The binder covered a largely helical surface, with an adjoining loop, on a hemerythrin-like domain-containing protein from Rhodospirillales. All structures and binding effects described here were computed, and none was measured.

Target sequence: MSAPRRAPHAIGHPDIDRAHSALADVIGVLSAGYCDADLVDTQIKILERYVIEHFALEESLMFDSGYPDLAEHKALHQYFREKVRRLRAQWAETGHPDLHKSIAEDLSDWLSGHIESADRAYIPWILGTLTAE

Starting binder, a 92-residue minibinder: DDDDDDERRRGRRLAILMIAIERLKNQAKRLHKRIRKDKNDAELKKKFKKVVRKAFKLVAEFIEDGDVDREEFAILWDILSAIARVVMGAAQ

Here is the predicted structure of the unmutated complex.
């Protein structure tokens, strides 16, 4: 039995919204009733690579736009990458039966908060409605 | 010259993945329909899990080689979401 999945709110950039939706869906698989140990391992590997590529895209867009708080945003991204790596290590060490659902909830909560605060803040800059001067 | 060969190779590699994923996704959907008709068939559920794992594993392996550009990742995001929705829909 799985918990209801929450779709992330769109922030107005099609490539970013697509990536956020896919990330939320991949995290959601961890809560699904068909999720077993092998699938958890595969999903965490996908998530690790996903955050590298997705965050690189966001950081590139922020850099090109002149977004003034890029360094702070990068720090949030590094925190999440470390969180995913720690959760993968914990999973590999213990493999506790319900750990994958706790992982899914933790990651989903972080993602939703990150999108609504930090990601939403850069949108006017990458869409060109704000500039450094 | 080498750039043209690389682009053809990348396009072929992505196309192969997309064909394989579509086949696995359709197989998973057919297995789910059978599972709904025979909810106590553990072998059908085991097959469904195997098909889903293979689909995600193919994507993970495609990404692991490293040289995936942003346009390819956009396509991969759609692929991952589609597979995930099949799994989550089957889990209801």
């Amino acid at each position: 039995m799985s918990a209801p999945r929450r779709a992330p709110h769109a922030i107005g950039h099609p490539d970013i919204d697509r990536a956020h939706s896919a990330l939320a869906d991949v995290i959601g698989v961890l809560s699904a009733g068909y999720c077993d140990a092998d699938l958890v391992d595969t999903q965490i590997k996908i998530l690790e690579r996903y955050v590298i590529e997705h965050f690189a895209l966001e950081e590139s867009l922020m850099f090109d736009s002149g977004y003034p708080d890029l360094a702070e945003h990068k720090a949030l991204h590094q925190y999440f990458r470390e969180k995913v790596r720690r959760l993968r290590a914990q999973w590999a060490e213990t493999g506790h039966p319900d750990l994958h659902k706790s992982i899914a909830e933790d990651l989903s909560d972080w993602l939703s908060g990150h999108i609504e605060s930090a990601d939403r803040a850069y949108i006017p800059w990458i869409l060109g409605t704000l500039t450094a001067e | 010259d080498d750039d043209d060969d690389d682009e053809r190779r990348r396009g072929r590699r992505l196309a192969i993945l997309m064909i394989a994923i579509e086949r696995l996704k359709n197989q998973a959907k057919r297995l789910h329909k059978r599972i709904r008709k025979d909810k106590n068939d553990a072998e059908l559920k085991k097959k469904f899990k195997k098909v889903v794992r293979k689909a995600f594993k193919l994507v993970a392996e495609f990404i692991e080689d490293g040289d995936v550009d942003r346009e390819e990742f956009a396509i991969l995001w759609d692929i991952l979401s589609a597979i995930a929705r099949v799994v989550m829909g089957a889990a209801q």

The binder faced the target with its second and third helices. Each round made substitutions in the running best and was judged against it. Substituted positions always refer to the binder.

## Round 1

F to R at position 48 and M to Q at position 88 were predicted to be neutral, so the starting design stayed. In a shifted pose, the arginine hydrogen-bonded to target Y34 where phenylalanine had packed. The glutamine kept target D25 but lost R5 and G28. Gains and losses may have cancelled.

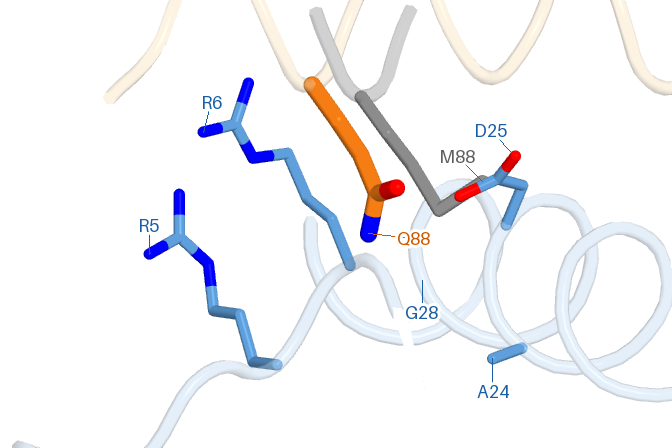
M to Q at position 88 (old side chain gray, new orange) near target R5, D25 and G28 (blue), with the old binder laid onto the new pose. These views use one predicted model apiece and draw its polar contacts as dashes; the description keeps to bonds found in a majority of the models.

## Round 2

V to L at position 52 and A to L at position 84 were expected to reduce affinity sharply and were discarded. The leucines reached target Y34 and V26/V29, respectively, but the pose moved and binder K45 and F48 left Y34. The extra bulk may have displaced the helices.

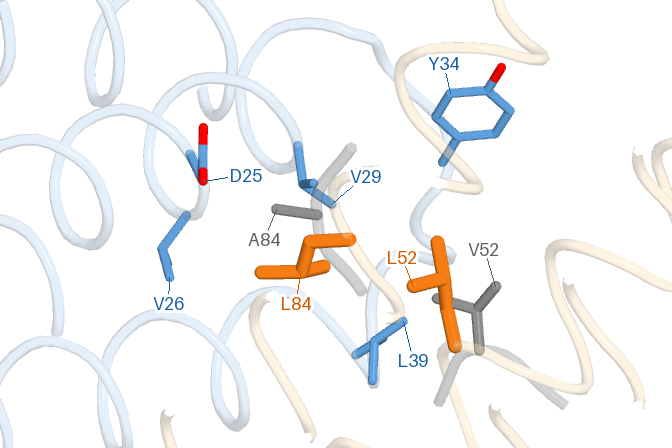
V to L at position 52 and A to L at position 84, with target D25, V26, V29 and Y34.

## Round 3

F to L at position 48, A to L at position 60 and W to F at position 77 were predicted to be beneficial and became the running best. Binder L48 still met target Y34, while L60 packed against target T42, K45 and I46, where alanine had only grazed I46. Binder F77 kept target A22 and Y50 and exchanged R18 and A19 for L23, V26, I46 and L47. The smaller ring plausibly fitted this hydrophobic pocket better, though credit could not be divided.

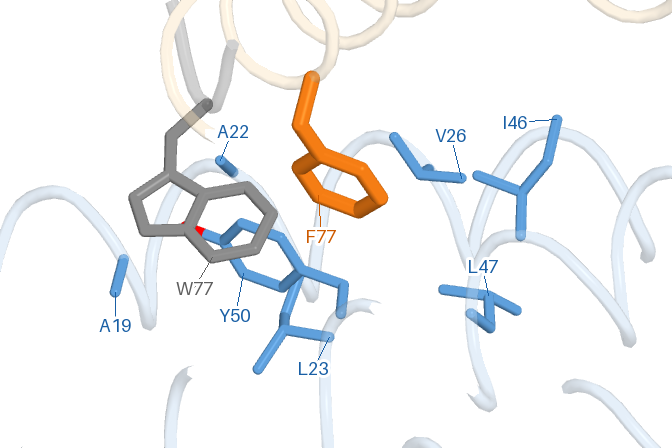
W to F at position 77 among target A22, L23, V26, I46, L47 and Y50.

## Round 4

E to T at position 64 and Q to K at position 92 were predicted to be harmless but no improvement, and were not kept. Binder E64's salt bridge to target K45 disappeared, and neither new residue held a steady contact, suggesting that the bridge mattered little.

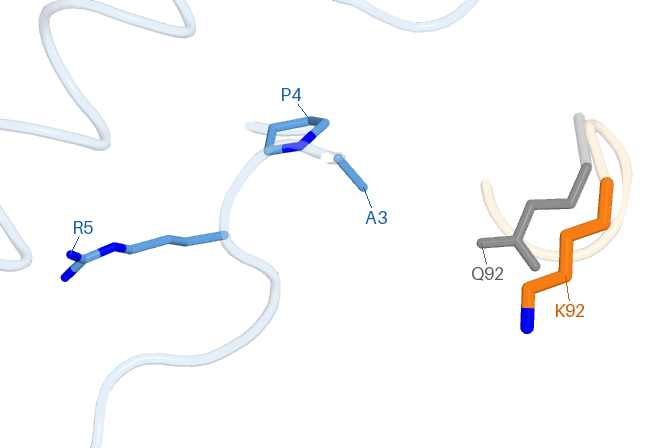
Q to K at position 92 near target A3, P4 and R5.

## Round 5

L to Y at position 48, K to S at position 49 and L to I at position 60 made a design less likely to bind, by the model, and it was dropped. The tyrosine stayed on target Y34, while the serine left it to hydrogen-bond with target D36. The pose shifted, and the isoleucine retained only target I46, perhaps because its branch near the backbone limited its reach.

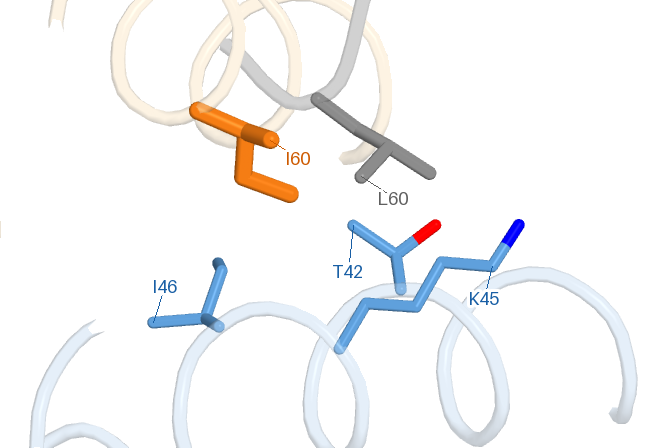
L to I at position 60 beside target T42, K45 and I46.

## Round 6

A to Q at position 74 and M to I at position 88 were expected to enhance affinity and were carried forward. Alanine had scarcely reached target Y50, whereas glutamine hydrogen-bonded to it and packed against both it and R18. The isoleucine kept target G28 but lost R5 and D25. The new polar contact was a plausible, though not isolated, source of the gain.

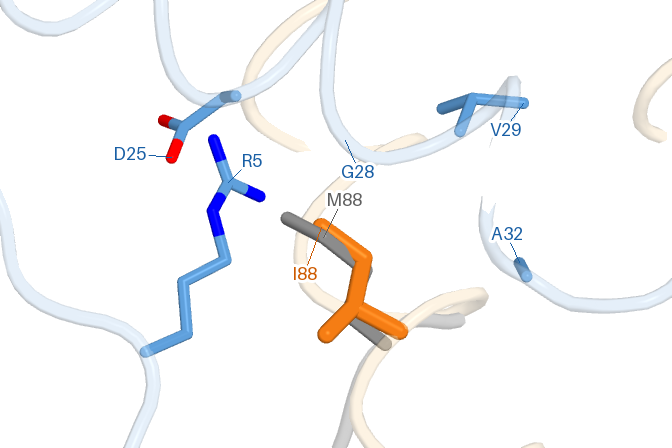
M to I at position 88 with target R5, D25 and G28.

## Round 7

R to L at position 70 and L to I at position 80 were predicted to be strongly deleterious and were rejected. Binder L70 added target E53 to its contact with L57, placing a nonpolar group beside an acid. Binder I80 moved from target I46 to V26, and binder F56 and F77 lost target V26 and L23, respectively, suggesting disturbed central packing.

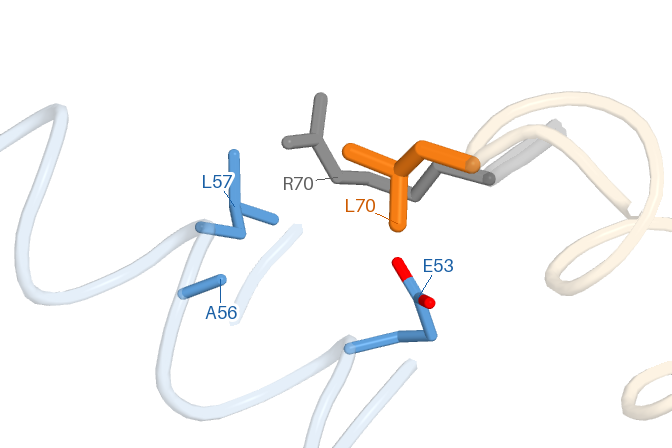
R to L at position 70 near target E53 and L57.

## Round 8

I to M at position 63 and D to S at position 67 left predicted affinity about the same, and the running best stood. The methionine spread over target K45, I46 and R49 but lost the backbone hydrogen bond to R49, possibly an even trade. Position 67 had no steady contact either way.

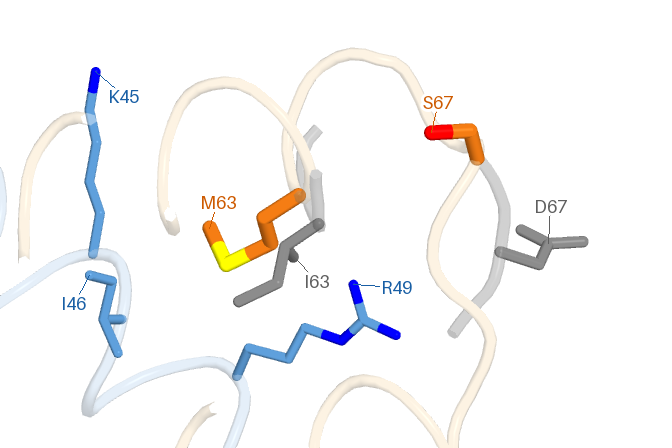
I to M at position 63 and D to S at position 67, with target K45, I46 and R49.

## Round 9

K to L at position 49 and Q to G at position 74 were predicted to be harmful and were set aside. The leucine kept target Y34 and touched D36, but brought no charge to complement that acid. Glycine lost target R18 and Y50, including the hydrogen bond, and may also have loosened the helix.

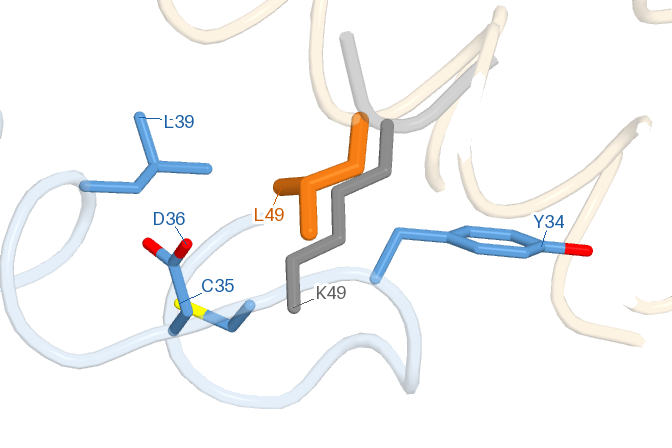
K to L at position 49 beside target Y34 and D36.

## Round 10

K to M at position 49, E to D at position 61 and R to A at position 70 were expected to reduce affinity and were not retained. Methionine preserved packing on target Y34, position 61 remained off the interface, and alanine lost target L57. Removing positive charges near target D36 and E53 may have contributed.

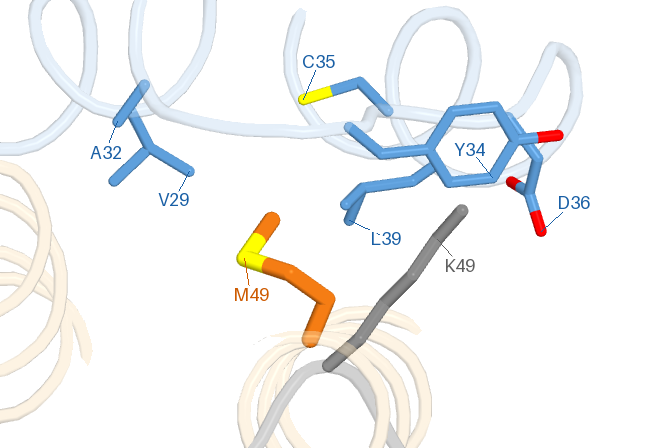
K to M at position 49 near target Y34 and D36.

## Round 11

K to R at position 57 and I to L at position 63 were predicted to be neutral, leaving the running best unchanged. Leucine reproduced the packing and backbone hydrogen bond with target R49. Arginine gave up lysine's salt bridge to target D38, apparently at little cost.

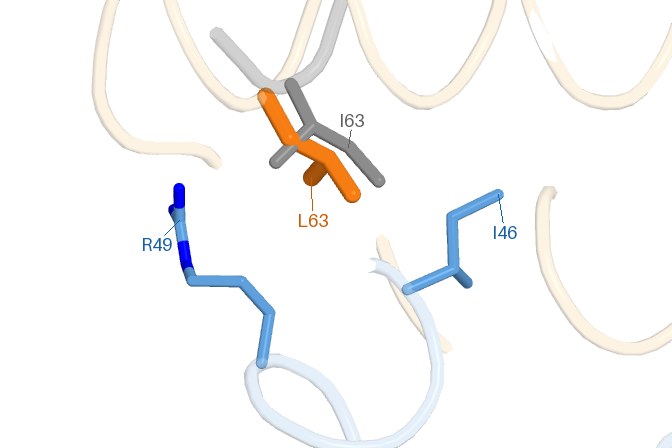
I to L at position 63 with target I46 and R49.

## Round 12

With F to W at position 77 and L to F at position 80, the design was far less likely to bind, by the model, and was discarded. Binder F80 added target V26 to I46, but tryptophan lost target L23, V26, I46 and L47, and binder Q74 lost its hydrogen bond. The larger rings probably crowded the pocket.

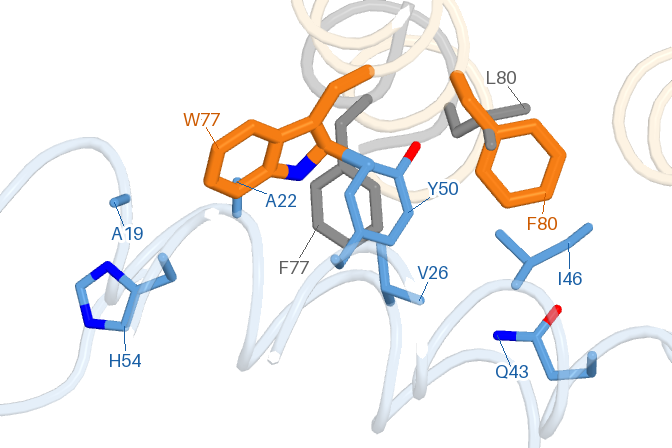
F to W at position 77 and L to F at position 80, with target A22, V26, I46 and Y50.

## Round 13

L to G at position 48, L to F at position 60 and R to K at position 70 were predicted to be very harmful and were dropped. Glycine lost a marginal contact with target Y34, and lysine switched from target L57 to E53. Binder F60 reached target L39 and Q43, while binder F56 lost target Q43 and I46, suggesting that the rings competed for space.

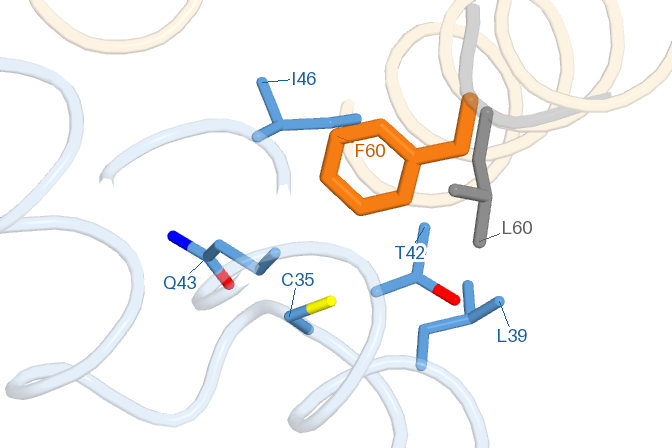
L to F at position 60 near target L39, T42, Q43 and I46, with the old binder laid onto the new pose.

## Round 14

V to N at position 52 and I to K at position 75 were predicted to be helpful and entered the running best. Like valine, asparagine only brushed the target, and position 75 made no steady contact, so direct contacts did not explain the gain. Elsewhere, binder K49 formed a salt bridge with target D36, and binder A84 and V87 packed on target V29.

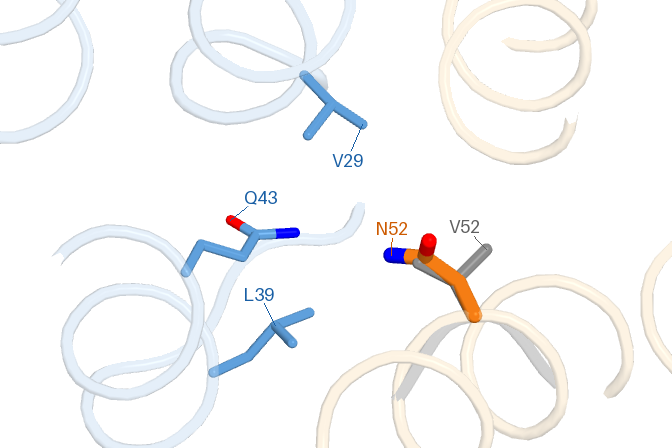
V to N at position 52 near target V29, L39 and Q43.

## Round 15

R to N at position 53, S to K at position 81 and I to Y at position 88 were expected to reduce affinity greatly and were rejected. Asparagine touched target L39 but lost the salt bridges to D36 and D38. Lysine lost serine's packing on target A22 and hydrogen bond to D25, while tyrosine left target G28 and V29 for A32. Both lost charge pairing and added bulk were plausible causes.

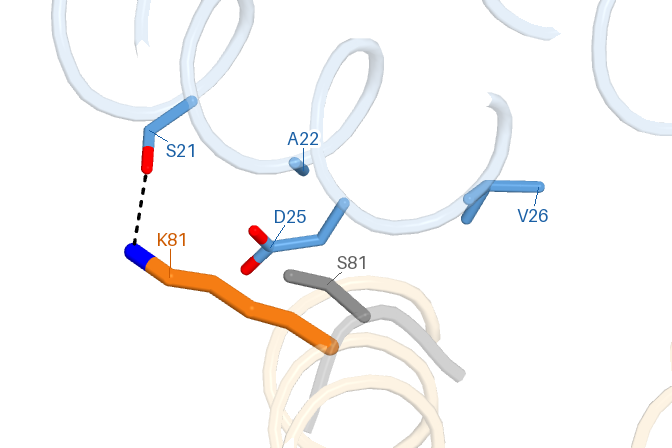
S to K at position 81 beside target A22 and D25.

## Round 16

F to M at position 62 and D to N at position 65 were predicted to be neutral and were not adopted. Neither position engaged the target steadily before or after. Binder K45 and L48 slipped off target Y34 without evident penalty.

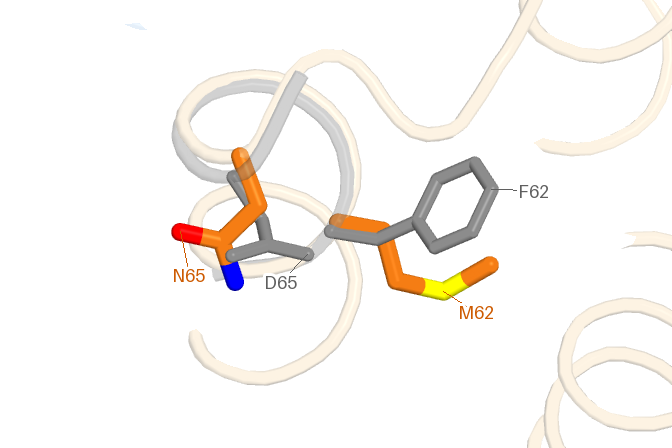
F to M at position 62 and D to N at position 65, with no target residue close enough to draw.

## Round 17

L to P at position 60 and R to Q at position 70 were predicted to be severely deleterious and were discarded. Proline kept target T42 and I46 but lost K45 and, lacking a backbone NH, probably strained the helix. Glutamine moved from target L57 to E53.

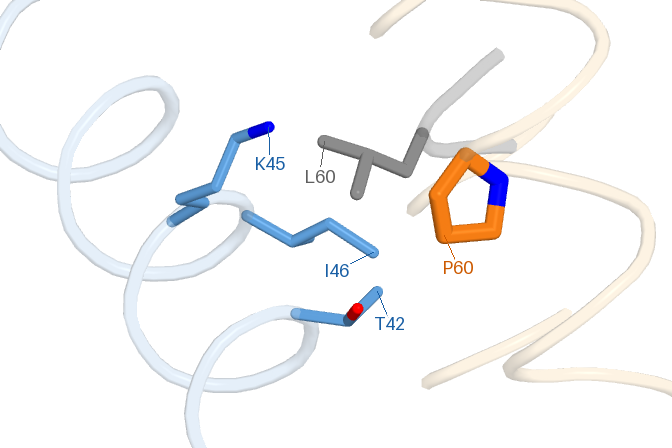
L to P at position 60 with target T42, K45 and I46.

## The final design and the target's preferences

The best design combined the substitutions of rounds 3, 6 and 14. It was far more likely to bind than the start, by the model, and its interface was predicted with confidence.

Final sequence: DDDDDDERRRGRRLAILMIAIERLKNQAKRLHKRIRKDKNDAELKKKLKKVNRKAFKLVLEFIEDGDVDREEFQKLFDILSAIARVVIGAAQ

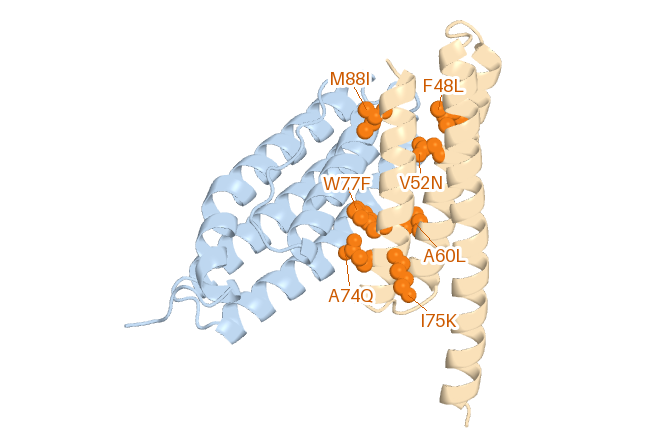
The final complex, with the target pale blue, the binder pale orange and side chains that differ from the start as orange spheres.

The predictions favored a closely fitted hydrophobic center: binder F77 in the pocket around target L23, V26, I46, L47 and Y50, with binder F56, L60 and L80 also on I46. Compact binder A84, V87 and I88 covered target V29.

Around this center, they favored complementary polar groups. Binder K49 and R53 paired with the target's D36/D38 patch, binder S81 and R85 with target D25, and binder Q74 and D78 with target Y50 and R18, respectively. Binder R70 lay on target L57, and every round replacing it or K49 lowered predicted affinity. Position 63 tolerated leucine or methionine, and positions 62, 64, 65, 67 and 92 also accepted change.

The predictions disfavored designs with larger side chains at positions 77, 80, 81 or 84, tyrosine at 88, isoleucine at 80, a replacement for leucine at 60, or glycine in the contacting helices. Because substitutions always came in groups, these single-position preferences remained inferences.